Reshaping a minibinder against a Ruminococcus RNA methyltransferase

An arginine at the end of a target helix stood out in this site, offering a positive charge beside a cluster of proline and tyrosine rings. The target was 23S rRNA (Guanine745-N1)-methyltransferase from Ruminococcus, and the binder was a helical minibinder of 77 residues. All structures and changes in binding described here came from computation, not experiment.

Target sequence: MSVFICPVCGQKLDISGNSYICPNRHSFDRAKSGYVNLLLSKHMGKTVHGDNKLMVQARRNFLGKGYYKPLCDALCSAVTEHFTGGTIIDAGCGEGYYTDAIIEQLKQRDIAAEVCGIDISKAAVEYCAKLCRGAELAVASVFHIPVADSSCDMLVTLFAPYCGEEFRRVLKKGGVMIMAIPSADHLWELKQAVYDTPYKNEVKPYELEGFEFIRAQKVTYNMELTSSEDIMALFSMTPYYYRTGRDQQERLANLDSLSTKADFELLVYRNI

Starting binder: MKELKEMLKEFRYYFDMFENLSGWQELLANRYPKLLEEFSKEFGMSEDEVLDLDFREFIKLFEKLEKRVEEEEKKNE

At the start, binder Asp16 formed a salt bridge with that arginine, target Arg243. The binder's first helix and following loop lay along target Pro161, Ile181 and Pro239, its second helix covered Phe143, and its fifth met Tyr242. Every replacement below was made in the binder, and the partners it touched belong to the target.

The first mutant, p.Tyr14Gln/p.Phe18Met, strengthened the modelled interaction and became the current lead. In the first helix, Gln14 gave up the tyrosine's packing on Pro161 and only grazed Tyr162. In the loop, Phe18 had scarcely reached Phe159, whereas Met18 settled against Phe159, Ala160 and Pro161. Flexible methionine may have followed this surface better, though neither replacement was tried alone.

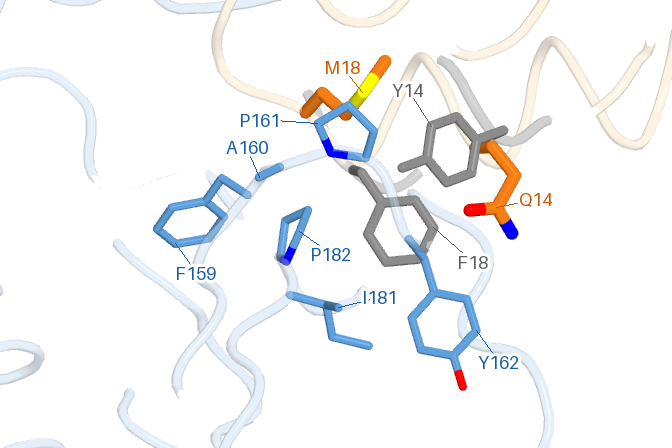
Close-up of p.Tyr14Gln/p.Phe18Met, with old side chains gray, new ones orange, and target residues including Phe159, Pro161 and Tyr162 blue. The close-ups each come from a single predicted structure, whose polar contacts are dashed; the text goes by what most predictions agree on, which may be fewer bonds.

With p.Leu21Met/p.Ser22Gln, predicted binding stayed about level, and the current lead stood. In the loop, Met21 added Pro239 to leucine's contact with Tyr242, while Gln22 left Gly50 and hydrogen-bonded to target Asn52. Binder Met18 lost Phe159 and Glu19 lost its bond to Tyr68, perhaps cancelling those additions.

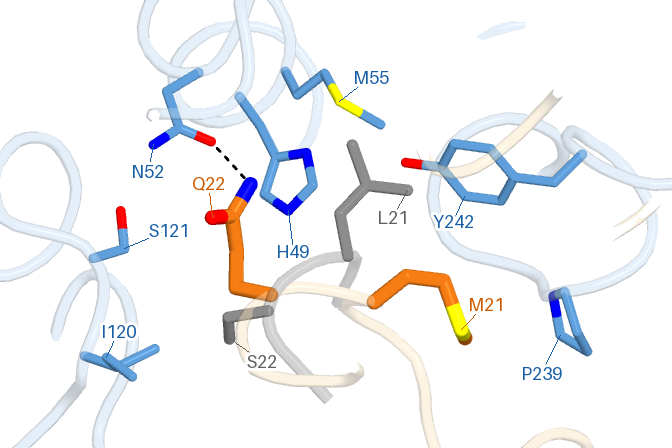
The p.Leu21Met/p.Ser22Gln replacements with target Asn52, Pro239 and Tyr242.

A predicted loss followed p.Asp16Glu/p.Glu19Lys, which was dropped. Glu16 preserved the salt bridge to Arg243. Lys19, in the loop, kept its backbone pairing with Phe159 but traded a hydrogen bond to Tyr68 for one to the Gly92 backbone. The charge reversal seemed the likelier cause.

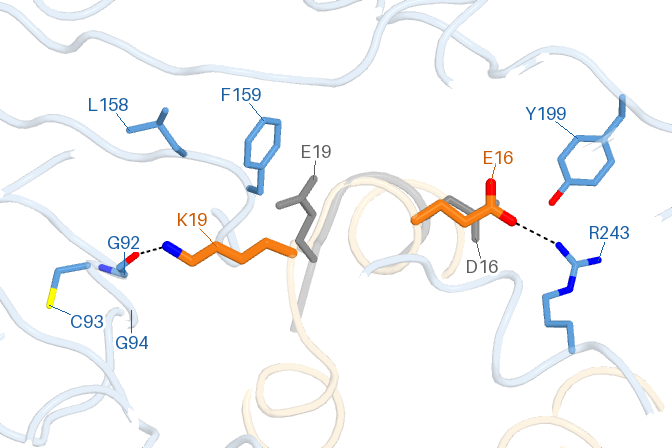
The p.Asp16Glu/p.Glu19Lys replacements with target Gly92, Phe159 and Arg243.

The mutant p.Phe15Tyr/p.Arg56Lys made little predicted difference and was not kept. Tyr15 moved from Pro239 to hydrogen-bond with Arg243. In the fifth helix, Lys56 lost arginine's hydrogen bonds to Tyr241 and Thr244, so the two changes may have offset each other.

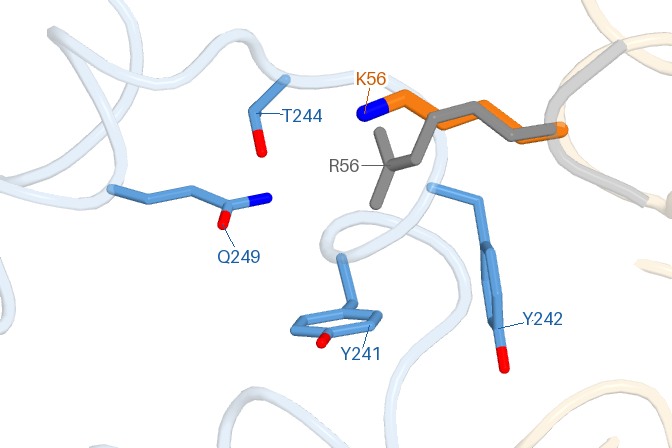
The p.Arg56Lys replacement with target Tyr241, Tyr242 and Thr244.

The replacement p.Leu21Phe brought a predicted gain and became the current lead. Leucine had packed only on Tyr242, while phenylalanine also reached Met237, Thr238 and Pro239. Its broad, flat ring probably covered this largely nonpolar patch more completely.

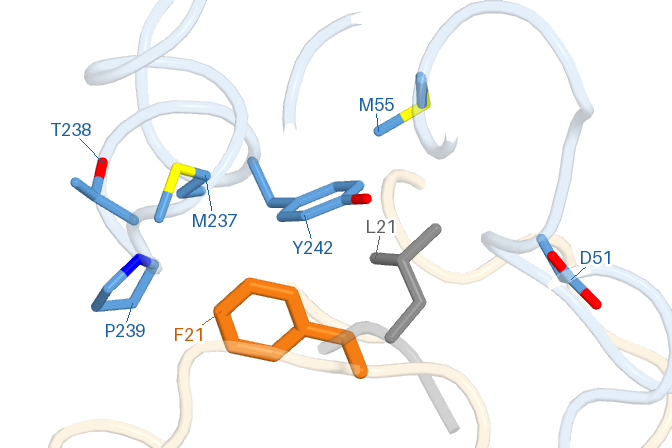
The p.Leu21Phe replacement with target Met237, Thr238, Pro239 and Tyr242.

The modelled interaction grew stronger with p.Met17Asn/p.Gln25Arg, and both replacements were carried forward. Asn17, in the first helix, packed on Ile181 and Pro182 as methionine had. Arg25, in the second, lost glutamine's hydrogen bond to the Thr47 backbone. Binder Gln14 gained a bond to the Tyr162 backbone, but other bonds disappeared, and the contacts did not clearly explain the gain.

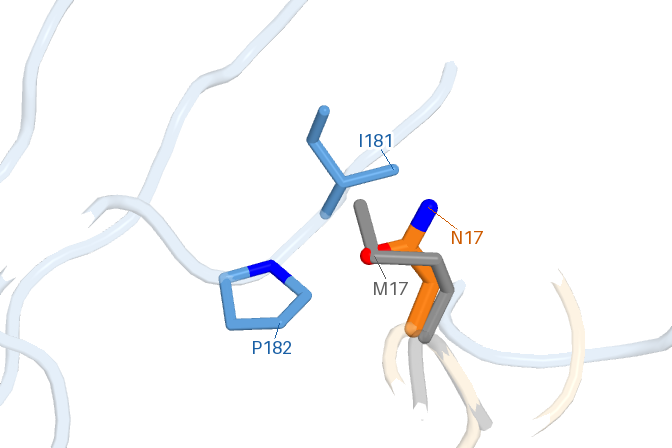
The p.Met17Asn replacement with target Ile181 and Pro182.

For p.Glu19Leu the predicted loss was large, and the mutant was discarded. Glutamate had hydrogen-bonded to Tyr68, His186 and the Phe159 backbone, and packed on Met237. Leucine retained only packing on Phe159. Placing a hydrocarbon among these polar groups probably left them without a partner.

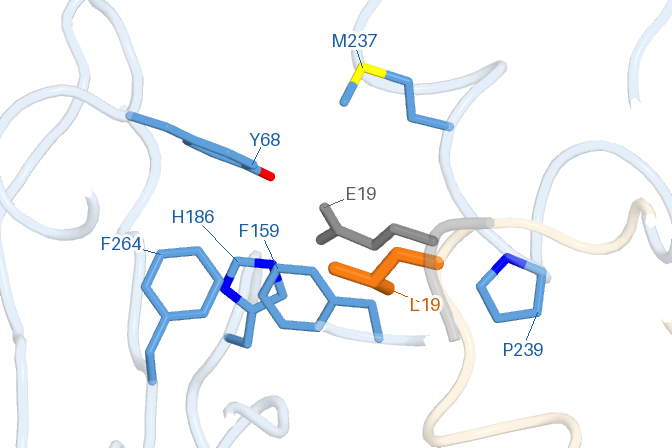
The p.Glu19Leu replacement with target Tyr68, Phe159, His186 and Met237.

Modelled binding hardly moved with p.Glu26Pro, so the current lead remained. Proline packed on Ile120 and Phe143 just as glutamate had, suggesting that this second-helix position did not depend on its charge.

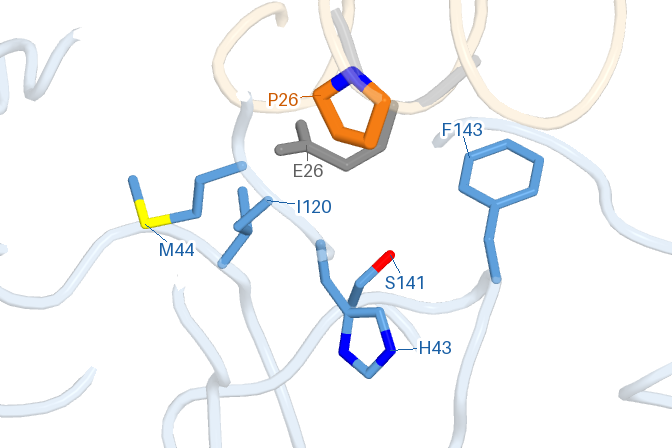
The p.Glu26Pro replacement with target Ile120 and Phe143.

The pair p.Phe15Tyr/p.Phe21Val weakened the modelled interaction and was set aside. Tyr15 kept Pro239 and Arg243 but lost Tyr242, while Val21 touched only Tyr242. Binder Glu19 also lost its bond to His186. Valine was probably too short to span the patch, although the tyrosine may have contributed.

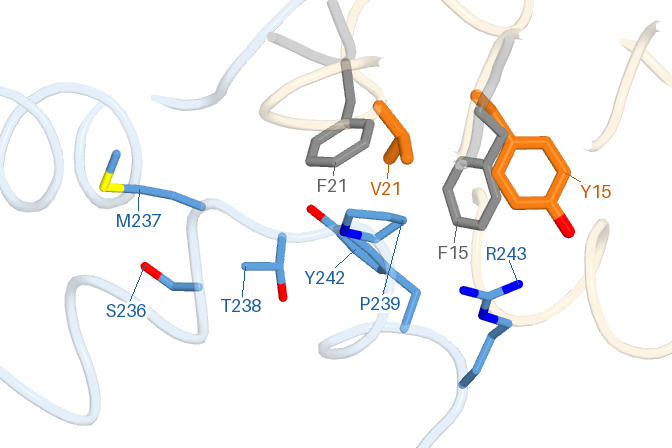
The p.Phe15Tyr/p.Phe21Val replacements with target Met237, Pro239, Tyr242 and Arg243.

Combining p.Glu26Pro/p.Arg31Ala gave no clear predicted change, and neither was adopted. Pro26 again lay against Ile120 and Phe143. Further along the second helix, Ala31 packed on Phe143, which arginine had only brushed.

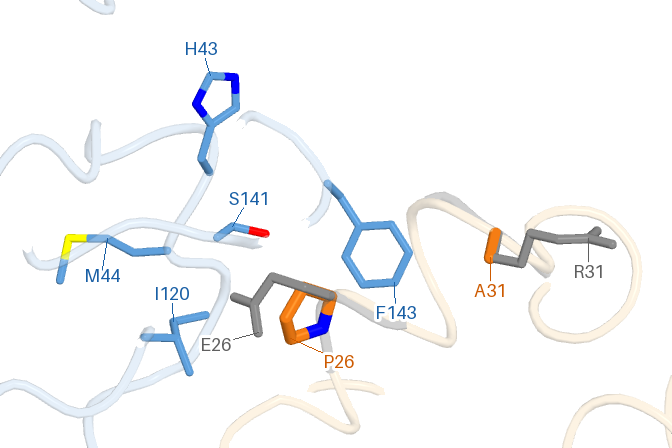
The p.Glu26Pro/p.Arg31Ala replacements with target Ile120 and Phe143.

On its own, p.Arg31Ala left predicted binding much the same and was not retained. Alanine again met Phe143, so the long, charged side chain appeared dispensable. Binder Asn20 lost its hydrogen bonds to Asp119 and Phe159 without an evident net cost.

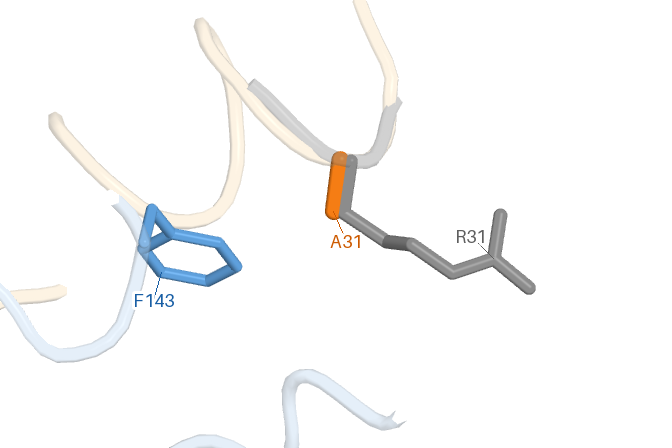
The p.Arg31Ala replacement with target Phe143.

The modelled interaction became far weaker with p.Gln14Phe/p.Asn20Tyr, which was rejected. Phe14 still packed on Tyr162 but could not hydrogen-bond to its backbone. In the loop, Tyr20 exchanged asparagine's bonds to Asp119 and Phe159 for packing on target Arg59, Gly94, Phe159 and Ala160. Since those bonds had been lost harmlessly before, the added bulk or the change at position 14 may have mattered more.

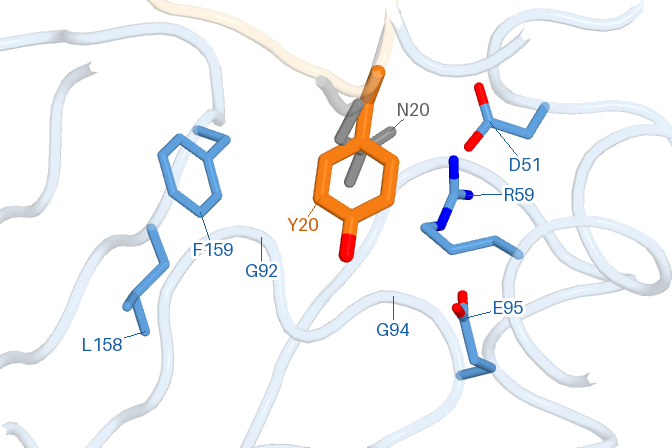
The p.Asn20Tyr replacement with target Arg59, Gly94 and Phe159.

The mutant p.Ser22Tyr produced a predicted loss and went no further. Serine had lightly touched the target loops around Asp51 and Ile120, while tyrosine packed on target Met55, Val56 and Ser121. Binder Glu19 lost Met237 and Asn20 lost its backbone pairing. The rigid ring may have displaced the binder loop in a way that the more flexible glutamine had not.

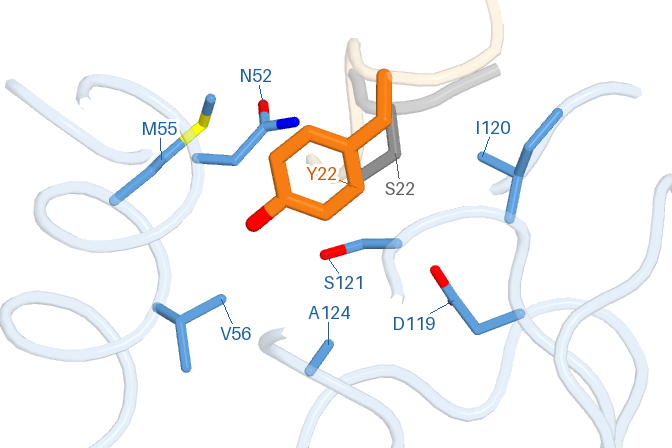
The p.Ser22Tyr replacement with target Met55, Val56 and Ser121.

A large predicted loss came with p.Asp16Val/p.Phe21Trp, and the current lead was unchanged. Val16 could not form the salt bridge to Arg243. Trp21, despite its size, kept only Tyr242 of phenylalanine's partners. Either the missing charge or an ill-fitting ring could have been responsible.

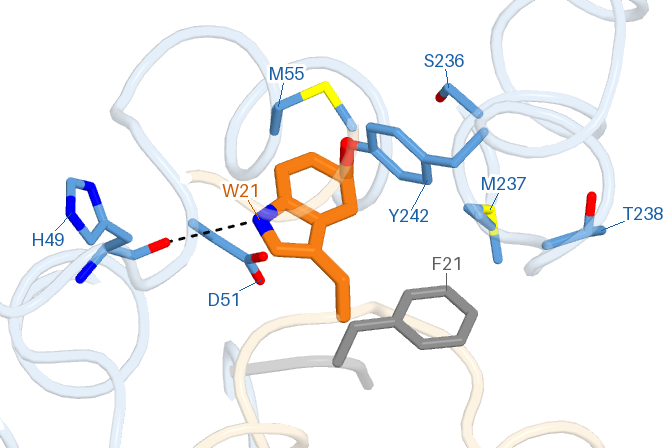
The p.Phe21Trp replacement with target Met237, Thr238 and Tyr242.

The pair p.Glu19Asp/p.Asp48Leu was about neutral for predicted binding and was not taken up. Asp19 lost the bonds to Tyr68 and His186, but kept the Phe159 backbone pairing and formed a salt bridge with target Arg59. A shorter acid thus seemed able to find another partner. In the fourth helix, Leu48 gave up a salt bridge to Lys46.

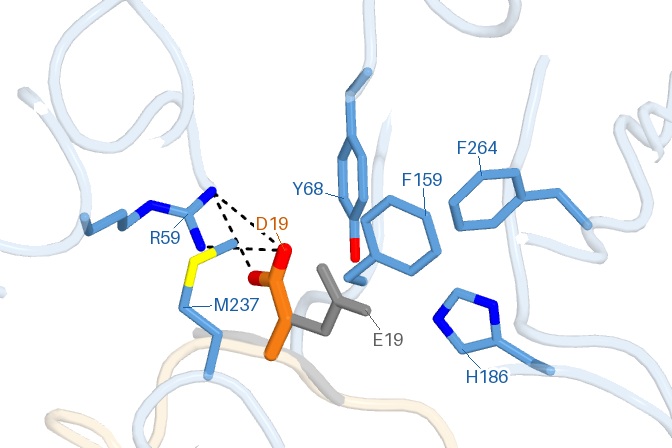
The p.Glu19Asp replacement with target Arg59, Tyr68, Phe159 and His186.

With p.Glu26Phe/p.Asn30Lys, the modelled interaction held steady, and the current lead stayed in place. Phe26 added Leu39, His43, Met44 and Ser141 to glutamate's partners, and Lys30 added His43 while keeping Phe143. Binder Glu19 and Asn20 lost their bonds to His186 and Asp119, possibly offsetting the wider packing.

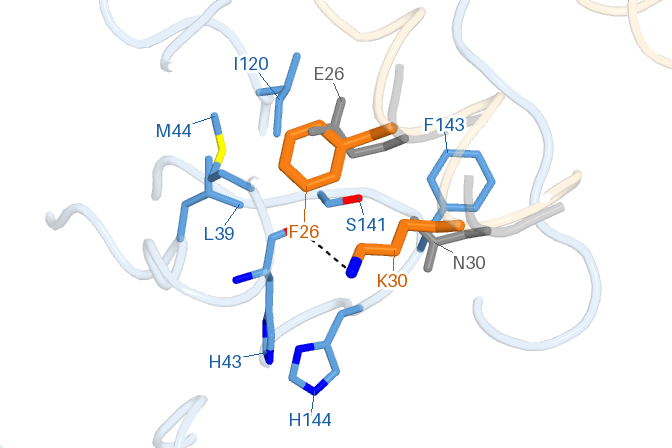
The p.Glu26Phe/p.Asn30Lys replacements with target His43, Met44, Ile120 and Phe143.

The mutant p.Phe15Tyr/p.Asn17Val weakened the modelled interaction and was dropped. Tyr15 hydrogen-bonded to Arg243 but lost Tyr242, Val17 kept Pro182 but lost Ile181, and binder Glu19 lost its bond to His186. The new hydrogen bond apparently failed to compensate, though the replacements could not be judged separately.

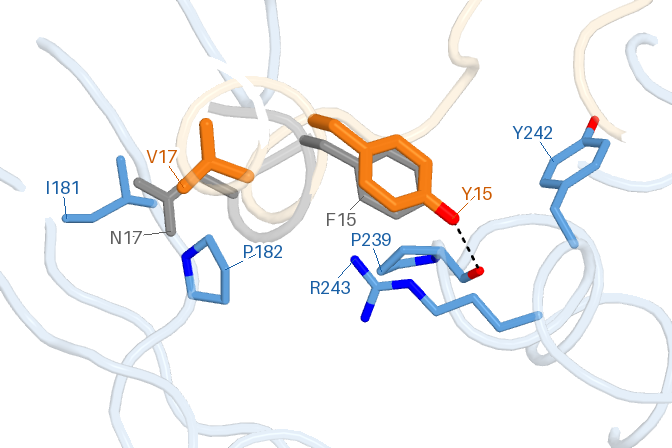
The p.Phe15Tyr/p.Asn17Val replacements with target Ile181, Pro182, Tyr242 and Arg243.

The best design overall carried p.Tyr14Gln/p.Met17Asn/p.Phe18Met/p.Leu21Phe/p.Gln25Arg. Its predicted binding was far stronger than that of the starting binder, and its interface was modelled with confidence.

Final binder: MKELKEMLKEFRYQFDNMENFSGWRELLANRYPKLLEEFSKEFGMSEDEVLDLDFREFIKLFEKLEKRVEEEEKKNE

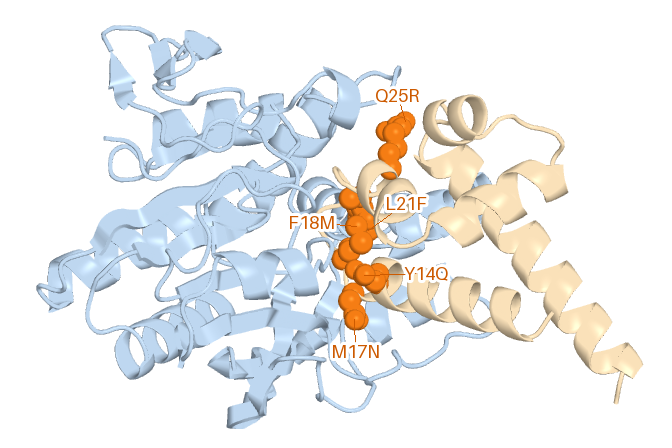
The whole final complex, with the target pale blue, the binder pale orange and side chains differing from the start as orange spheres.

The predictions favored an interface centred on the binder's first helix and following loop. The clearest preferences were phenylalanine at position 21, against target Met237, Pro239 and Tyr242, and an acid at position 19, within reach of target Tyr68 and His186 or Arg59. With support only from paired replacements, they also favored glutamine at 14 by Tyr162, methionine at 18 along Phe159 to Pro161, an acid at 16 facing Arg243, and retaining Phe15, Asn17 and Asn20.

Leucine at 19 and tyrosine at 22 were each disfavored alone. Lysine at 19, valine or tryptophan at 21, valine at 16 or 17, and the aromatic pair at 14 and 20 all appeared in combinations predicted to bind more weakly. Binder positions 26, 30 and 31, around target Phe143, tolerated varied side chains but offered no predicted gain.